The target is ATP synthase subunit delta from an unclassified Alkalinema, with this sequence: MQGNKILDTKVLDPYAQALLALAQSSNLVEAFGDDARLISETVNSSEELQTFLESPFSGDEAKKNVLKQLFGGKIQPFMENFLMLLVDRRRIMFLAGICQQYQVLMRKLKGIVLAEVRSVVELTDAQKDQIKQRVQAVTNANEVEIESEIDPSLIGGVVIKAGSQVIDASLKGQLRQISLRLAGLG

The starting design is a 68-residue minibinder: MSEEEEKEEKKELKKIYKEMKQDAQELLEEYKKSGGGKDPEERKKKKQMYKLLKALAKYLDKELEELD

The predicted pose of the binder on its target:
């Protein structure tokens, strides 16, 4: 499905825009954001769930029951109703994409920069805080969110993608920064 | 990027947006015909869904105009 990334986003965008409009009028923007994150993470982490939701051979009631079991009582009541609507209209395969696009729109609305971080090992909370501070300083964002992924192919350190900017905080760059600070203090 | 590929992409996107709008309008008509029940929570849910569908139809109209 290469080459249709932009078209897919344009198909999902009206749904995400409508959700944001409702969320704004209901003062639920952050709550829907939390729900969208939970839903997209859950669906994207399970190939079996994706296949089940996309299958035309799974009945609508079965899909609704699974969604209620996964998210019932854990997300806003309207979001539960929205999931049921997508099943009824045979558009539930778009669920994860719509939720992802909602998060994009919400971050734009709130001035939040998403920092996509790849690292060799799992980041500690202290390392996440340092990355947030560096990204915030470079981008002048109101707030920074971290999405981390372990990439064993990295030589060392971390690579940070924040919007169109790439910040190389590799071990080599960190050692150079420490060396410059020692020279400046000496 | 060829003129023919852009034209075909726009045509496909227009078709999809029109189908989505038609679905939303059908649901909006159903909500207009259904009276509120006696349960205030069900009325609130229907009102919220109506707002969503109106917003969806509005955004689709905007996108269709931009493709013309």
């Amino acid at each position: 499905m290469q080459g249709n990334k932009i078209l897919d986003t344009k198909v999902l965008d009206p749904y995400a825009q409508a959700l944001l409009a409702l969320a704004q009028s209901s003062n639920l923007v952050e709550a829907f954001g939390d729900d969208a994150r939970l839903i997209s993470e859950t669906v994207n982490s399970s190939e079996e769930l994706q296949t089940f939701l996309e299958s035309p051979f799974s009945g609508d009631e079965a899909k609704k029951n699974v969604l209620k079991q996964l998210f019932g009582g854990k997300i806003q009541p309207f979001m539960e109703n929205f999931l049921m609507l997508l099943v009824d209209r045979r558009r539930i395969m778009f669920l994860a994409g719509i939720c992802q696009q909602y998060q994009v729109l919400m971050r734009k609305l709130k001035g939040i920069v998403l920092a996509e971080v790849r690292s060799v090992v799992e980041l500690t909370d202290a390392q996440k805080d340092q990355i947030k501070q560096r990204v915030q300083a470079v981008t002048n964002a109101n707030e920074v969110e971290i999405e981390s992924e372990i990439d064993p192919s990295l030589i060392g350190g971390v690579v940070i993608k924040a919007g169109s900017q790439v910040i190389d905080a590799s071990l080599k760059g960190q050692l150079r920064q420490i060396s410059l600070r020692l020279a400046g203090l000496g | 990027m060829s003129e023919e590929e852009e034209k075909e992409e726009k045509k496909e996107l227009k078709k999809i947006y029109k189908e989505m709008k038609q679905d939303a309008q059908e649901l909006l008509e159903e909500y207009k015909k259904s009276g509120g029940g006696k349960d205030p929570e069900e009325r609130k849910k229907k009102k919220q869904m109506y707002k969503l569908l109106k917003a969806l139809a509005k955004y689709l109209d905007k996108e269709l105009e931009e493709l013309d």

Nothing here is measured: the structures are models, and each effect on binding is a computed judgment of the modelled interface.

With the starting design as the template, what does p.Asp23Ser/p.Lys51Met do, given that binder Asp23 forms salt bridges with target Arg89 and Arg91, and binder Lys51 rests on target Leu22? The mutant is predicted to impair binding and is set aside. Met51 still meets Leu22, but Ser23 offers only a hydrogen bond to Arg89. Removing a negative charge beside two arginines is the likely cost.

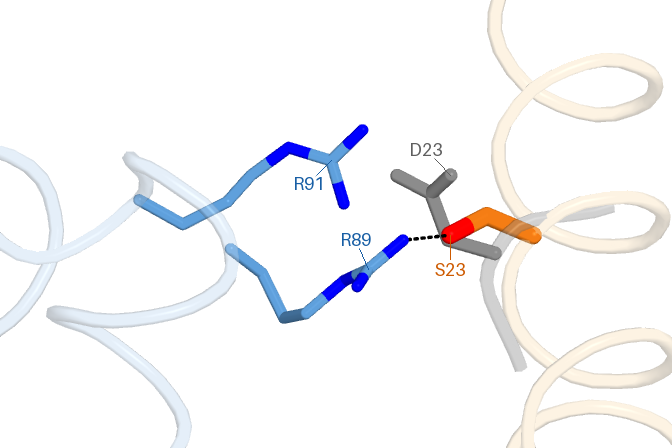
The p.Asp23Ser swap near target Arg89 and Arg91, with the old side chain gray, the new one orange and target residues blue. Dashes in these pictures mark polar contacts in a single prediction; the text follows the consensus of the predictions, so the two can differ.

What about p.Glu12Pro/p.Leu13Arg/p.Leu56Ile/p.Leu60Phe? Binder Glu12 grazes target Leu7, Leu13 lies on target Leu7 and Lys10, and Leu56 and Leu60 cover target Pro14, with Leu56 also reaching Tyr15. This is predicted to be very harmful. Arg13 brings a positive charge near Lys10, Ile56 trades Pro14 for target Ala18, and Phe60 adds Tyr15. Charge repulsion and a proline inside the binder's first helix are both plausible causes.

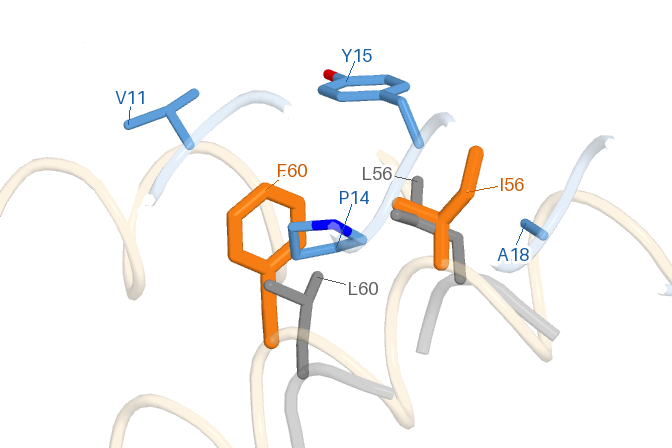
The p.Leu56Ile/p.Leu60Phe swaps beside target Val11, Pro14, Tyr15 and Ala18.

How does p.Glu42Asp/p.Asp68Asn fare, when neither binder residue has a lasting contact with the target? It is predicted to be harmless, and the template stays. The replacements also keep clear of the target, so these mild swaps probably have little to act on.

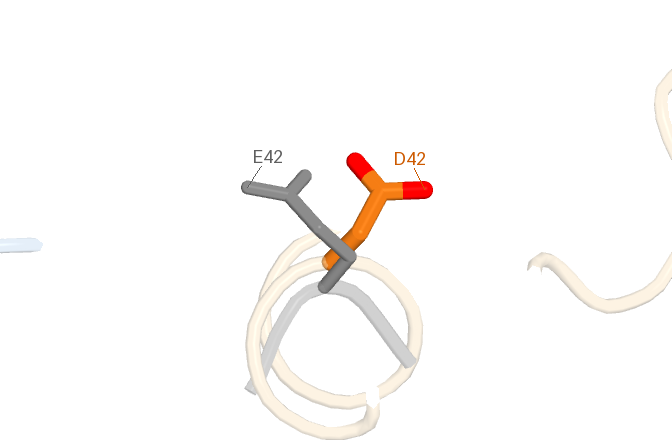
The p.Glu42Asp swap, with no target residue near enough to draw.

What follows from p.Glu9Asp/p.Leu52Val? Binder Glu9 brushes target Leu7, while Leu52 sits among target Ala18, Leu19, Phe78 and Phe82. The pair is predicted to impair binding severely. Asp9 gains a hydrogen bond to target Asn4, but Val52 reaches only target Leu22 and Phe78. Valine is probably too short to fill this hydrophobic pocket.

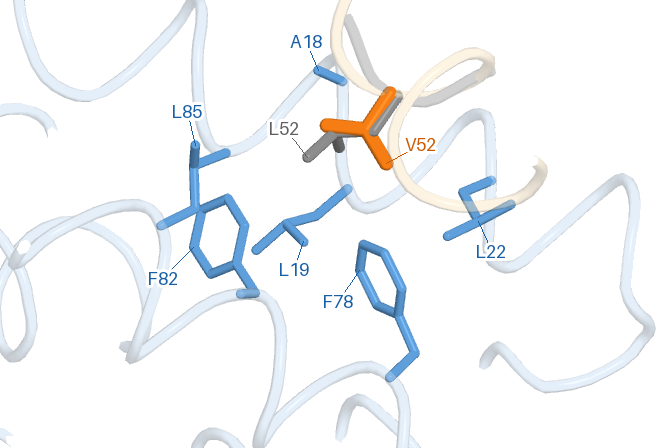
The p.Leu52Val swap among target Ala18, Leu19, Leu22, Phe78 and Phe82.

What is the effect of p.Leu27Lys/p.Lys51Leu/p.Leu52Ile/p.Tyr59Leu? Binder Leu27 leans on target Arg89, Lys51 on Leu22, Leu52 fills the pocket, and Tyr59 spans target Pro14, Gln17 and Ala18. This mutant is predicted to be highly harmful. The model cannot place it reliably, so there are no contacts to explain the result. A lysine near Arg89 and another β-branched side chain in the pocket are only suspects.

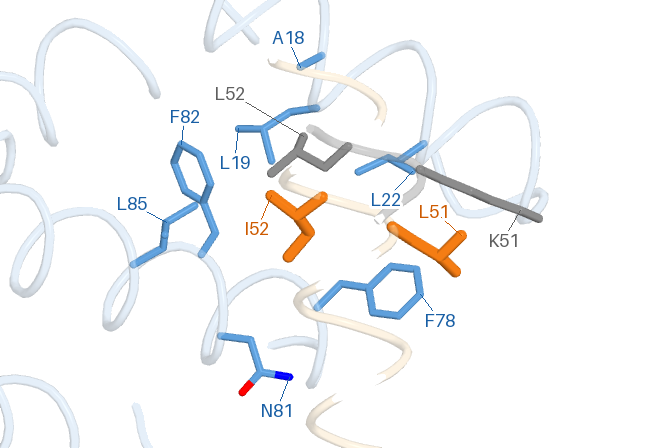
The p.Lys51Leu/p.Leu52Ile swaps near target Leu19, Leu22, Phe78 and Phe82.

What happens with p.Tyr17Phe/p.Leu52Phe? Binder Tyr17 touches target Lys10 and Pro14 and hydrogen-bonds to the Lys10 backbone, and Leu52 occupies the pocket. The mutant is predicted to improve binding and becomes the template. Phe17 keeps only the packing against Lys10, whereas Phe52 retains all of leucine's partners and adds target Leu85. A better-filled pocket is the likelier explanation, though the swaps are not tested separately.

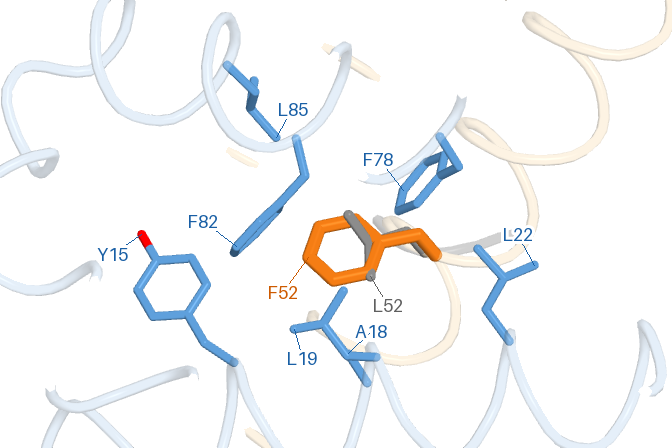
The p.Leu52Phe swap among target Ala18, Leu19, Phe78, Phe82 and Leu85.

On this template, what does p.Phe17Tyr/p.Met20Asp/p.Lys45Val/p.Glu63Tyr do? Binder Phe17 meets target Lys10, Met20 lies against target Val11, Tyr15 and Arg91, Lys45 skims target Asn81, and Glu63 sits near the like-charged target Asp13. The set is predicted to be helpful, and all four swaps join Phe52 in the template. Tyr17 recovers its backbone hydrogen bond. Asp20 hydrogen-bonds to Tyr15 and pairs with Arg91, which binder Asp23 releases. Val45 settles on target Pro77 and Asn81, and Tyr63 hydrogen-bonds to Asp13 while covering Pro14. Better polar pairing and less repulsion could both contribute, but no single swap can be credited.

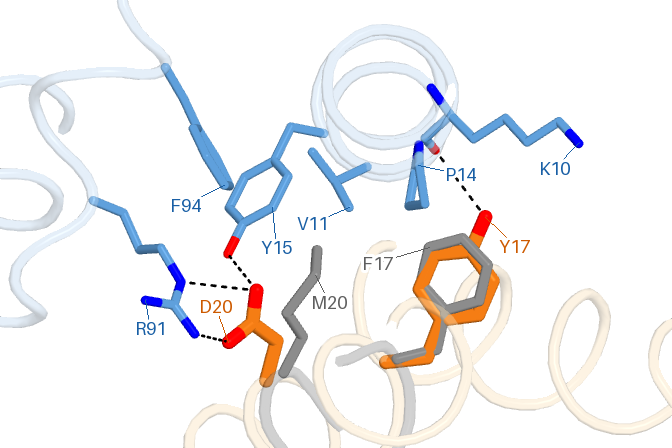
The p.Phe17Tyr/p.Met20Asp swaps near target Lys10, Pro14, Tyr15 and Arg91.

How about p.Tyr17Val/p.Glu19Asp/p.Leu53Phe/p.Tyr59Ile? Binder Tyr17 bonds to the target's Lys10 backbone, Glu19 pairs with target Arg91, Leu53 grazes target Leu85, and Tyr59 spans target Pro14, Gln17 and Ala18. Predicted binding is essentially unchanged, so the template stands. Val17 loses touch with the target and Asp19 nearly does, but Phe53 packs against Leu85, Ile59 keeps tyrosine's partners, and binder Asp23 regains Arg91. Gains and losses may cancel.

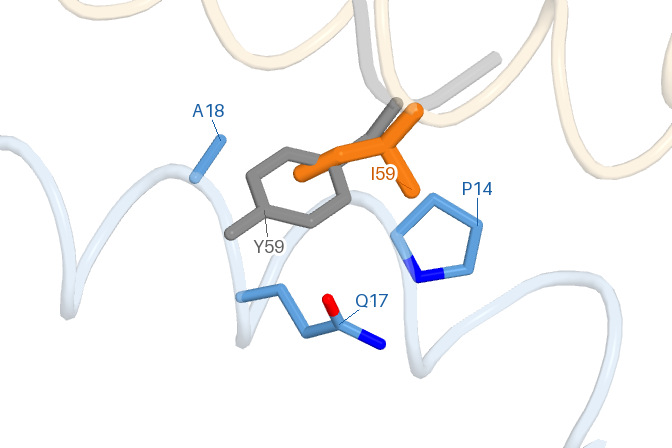
The p.Tyr59Ile swap beside target Pro14, Gln17 and Ala18.

What comes of p.Leu13Ala/p.Leu60Phe, where binder Leu13 covers target Leu7, Lys10 and Val11, and binder Leu60 rests on target Pro14? These swaps are predicted to impair binding. Ala13 only just reaches Leu7, probably leaving a nonpolar patch uncovered. Phe60 adds target Tyr15, but binder Tyr17 slips off Pro14, so crowding by the new ring may also matter.

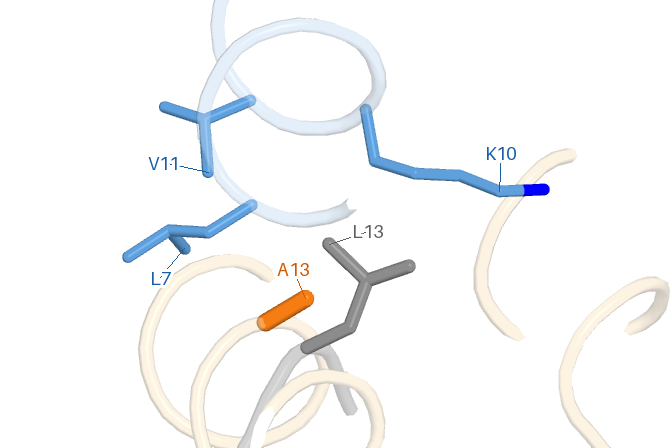
The p.Leu13Ala swap beside target Leu7, Lys10 and Val11.

What does p.Glu9Ile/p.Leu27Gly/p.Gln48Leu/p.Tyr59Met bring? Binder Glu9 touches target Leu7, Leu27 meets target Arg89, Gln48 lies on target Leu22 and Phe78, and Tyr59 spans target Pro14, Gln17 and Ala18. It is predicted to be harmless and is not adopted. Ile9 makes only glancing contact, Gly27 has no steady partner, Leu48 trades Leu22 for target Leu28, and Met59 gives up Ala18. These positions seem tolerant.

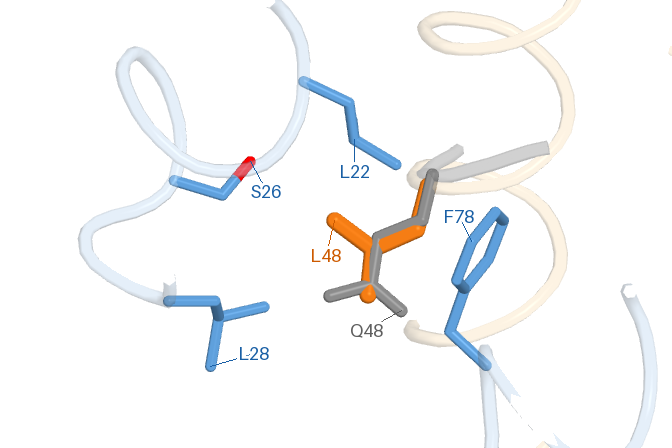
The p.Gln48Leu swap near target Leu22, Leu28 and Phe78.

How does p.Glu12Leu/p.Asp20Tyr/p.Gln48Val/p.Phe52Trp compare? Binder Glu12 touches target Leu7, Asp20 bonds to target Tyr15 and Arg91, Gln48 lies on target Leu22 and Phe78, and Phe52 fills the pocket. The mutant is predicted to impair binding greatly. Leu12 and Val48 keep the old partners. Tyr20 exchanges aspartate's polar bonds for broader packing, and Trp52 spreads onto target Tyr15, Leu22 and Leu85. Elsewhere, contacts with target Val11, Pro14 and Pro77 drop away from binder Leu13, Tyr17 and Val45, respectively. The bulky rings may wedge the binder out of place, and the lost polar bonds may add to the cost.

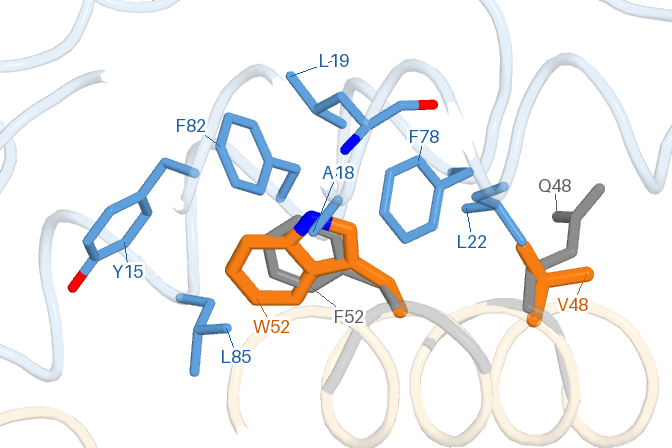
The p.Gln48Val/p.Phe52Trp swaps among target Tyr15, Leu19, Leu22, Phe78, Phe82 and Leu85.

What about p.Glu9Tyr/p.Gln48Leu, with binder Glu9 on target Leu7 and binder Gln48 on target Leu22 and Phe78? The predicted effect is neutral, and the template is kept. Tyr9 packs against target Ile6 and hydrogen-bonds to its backbone, while Leu48 keeps both partners. The added contacts bring no evident gain, perhaps because they lie at the rim.

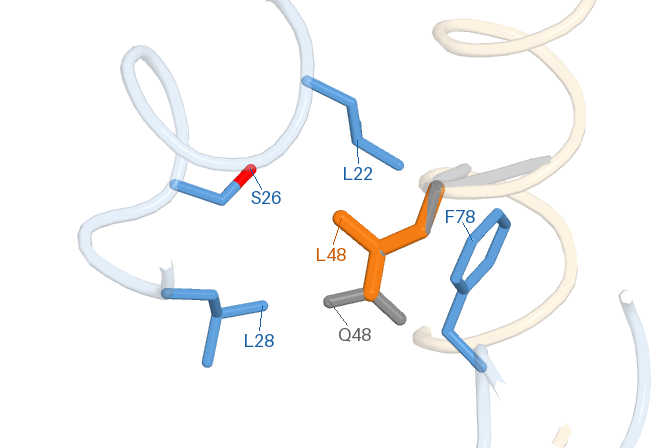
The p.Gln48Leu swap beside target Leu22 and Phe78.

What does p.Phe52Leu/p.Leu60Ala do, given binder Phe52 in the pocket and binder Leu60 on target Pro14? It is predicted to be very harmful. Leu52 touches the same pocket residues with less bulk, and Ala60 hardly reaches Pro14. Binder Asp20 and Tyr63 also lose their hydrogen bonds to target Tyr15 and Asp13. Shrinking both side chains probably loosens the seating of the binder's second helix.

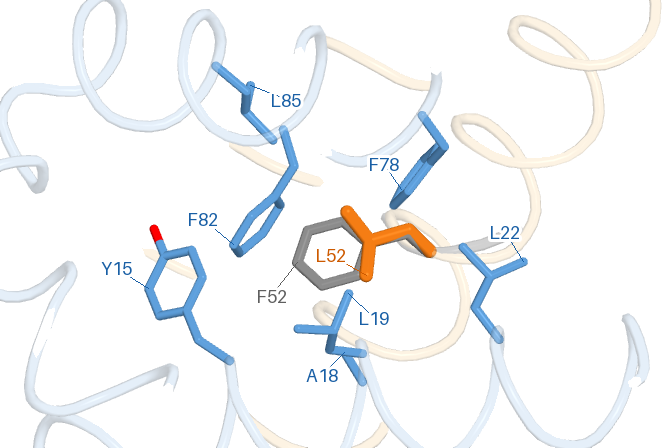
The p.Phe52Leu swap among target Ala18, Leu19, Phe78 and Phe82.

What follows from p.Leu13Gln/p.Tyr17Arg/p.Gln48Asn/p.Leu60Ala? Binder Leu13 covers target Leu7, Lys10 and Val11, Tyr17 engages Lys10 and Pro14, Gln48 meets target Leu22 and Phe78, and Leu60 rests on Pro14. Together the swaps are predicted to impair binding sharply. Asn48 keeps its partners, but Gln13 retains only Lys10, Arg17 scarcely touches that lysine, and Ala60 falls short of Pro14. The likely problem is lost hydrophobic cover from target Leu7 to Pro14.

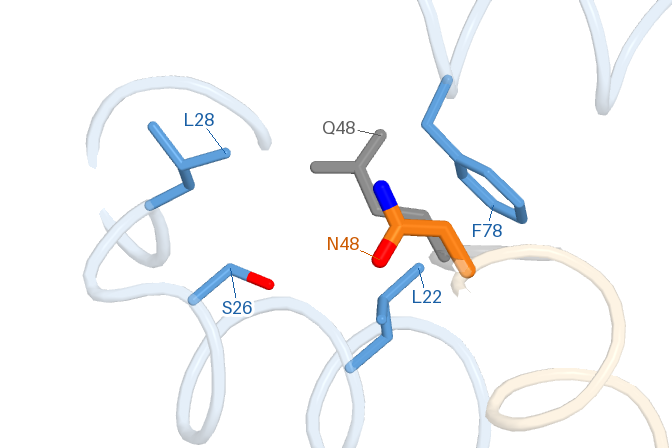
The p.Gln48Asn swap beside target Leu22 and Phe78.

How does p.Tyr17Phe/p.Ala55Tyr/p.Tyr63Glu/p.Asp68Gln fare? Binder Tyr17 bonds to the target's Lys10 backbone, Ala55 touches target Ala18, Tyr63 bonds to target Asp13, and Asp68 has no steady partner. The mutant is predicted to be harmless, leaving the template in place. Both hydrogen bonds go, but Phe17 packs against target Lys10, Val11 and Pro14, and Tyr55 extends to target Ala21 and Leu22. Glu63 again sits near Asp13, now with a salt bridge to Lys10, and Gln68 stays free. The hydrogen bonds appear replaceable.

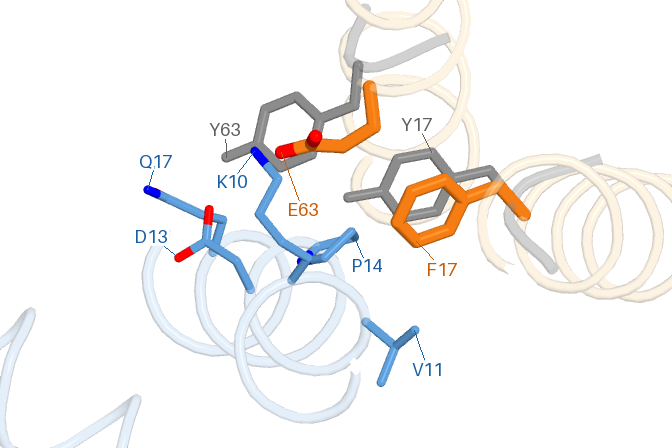
The p.Tyr17Phe/p.Tyr63Glu swaps near target Lys10, Val11, Asp13 and Pro14.

What is the effect of p.Ile16Val/p.Glu19Asp, where binder Ile16 touches target Val11 and binder Glu19 pairs with target Arg91? Predicted binding hardly moves, and neither swap is kept. Val16 still reaches Val11, while Asp19 loses Arg91. That salt bridge may be spare because binder Asp20 engages the same arginine.

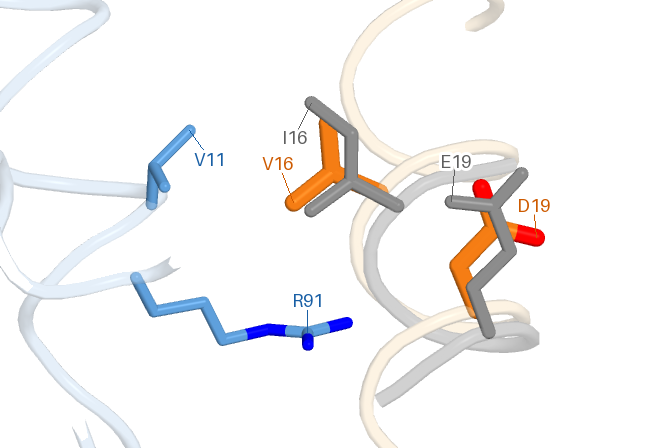
The p.Ile16Val/p.Glu19Asp swaps near target Val11 and Arg91.

What does p.Glu19Ala/p.Asp23Glu/p.Lys51Ala/p.Tyr59Glu do? Binder Glu19 and Asp23 pair with target Arg91 and Arg89, respectively, Lys51 rests on target Leu22, and Tyr59 spans target Pro14, Gln17 and Ala18. This is predicted to be harmless and does not replace the template. Ala19 loses its contact, Ala51 only skims Leu22, and Glu59 gives up Ala18. The longer Glu23 bridges both arginines, which may compensate.

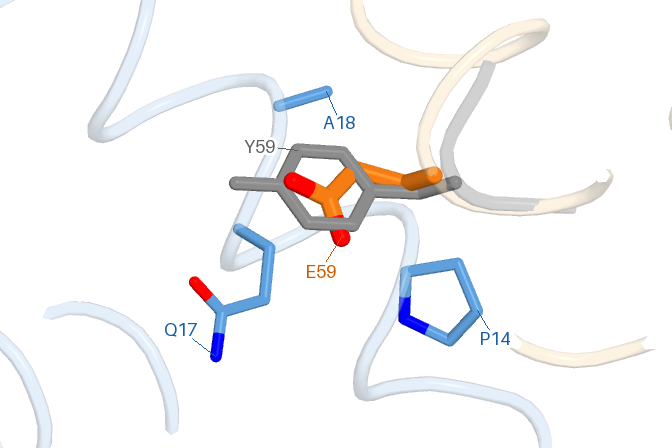
The p.Tyr59Glu swap beside target Pro14, Gln17 and Ala18.

The best design overall carries p.Met20Asp/p.Lys45Val/p.Leu52Phe/p.Glu63Tyr and is predicted to bind far better than the start, with a confidently modelled interface: MSEEEEKEEKKELKKIYKEDKQDAQELLEEYKKSGGGKDPEERKVKKQMYKFLKALAKYLDKYLEELD

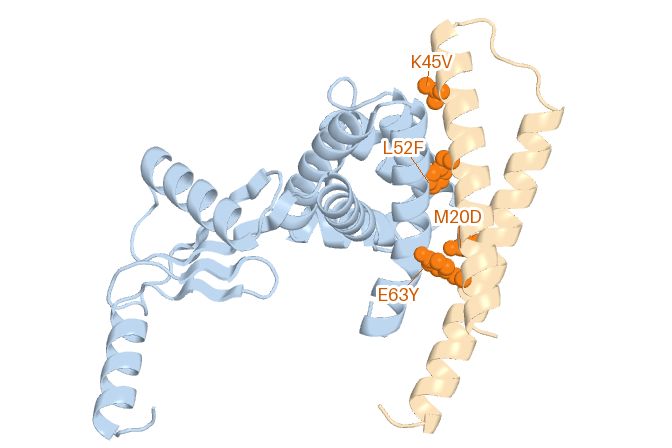
The final complex, with the target pale blue, the binder pale orange and the side chains that differ from the start as orange spheres.

The predictions favor a close hydrophobic fit backed by acidic side chains, although every inference comes from swaps made in groups. Binder position 52 does best with phenylalanine in the pocket of target Ala18, Leu19, Phe78 and Phe82; mutants with valine, isoleucine or tryptophan there fare badly. Leucine is favored at binder 13, over target Leu7, Lys10 and Val11, and at binder 60, on target Pro14. Target Arg89 and Arg91 suit carboxylates at binder 20 and 23. Val45 and Tyr63 belong to the best binder, though their separate value is unproven, while binder positions 9, 19, 48 and 59 accept varied side chains. The predictions argue against shrinking the anchors at 13, 52 and 60, overfilling the pocket, putting proline within a helix, and setting positive charges against the target's lysine and arginines.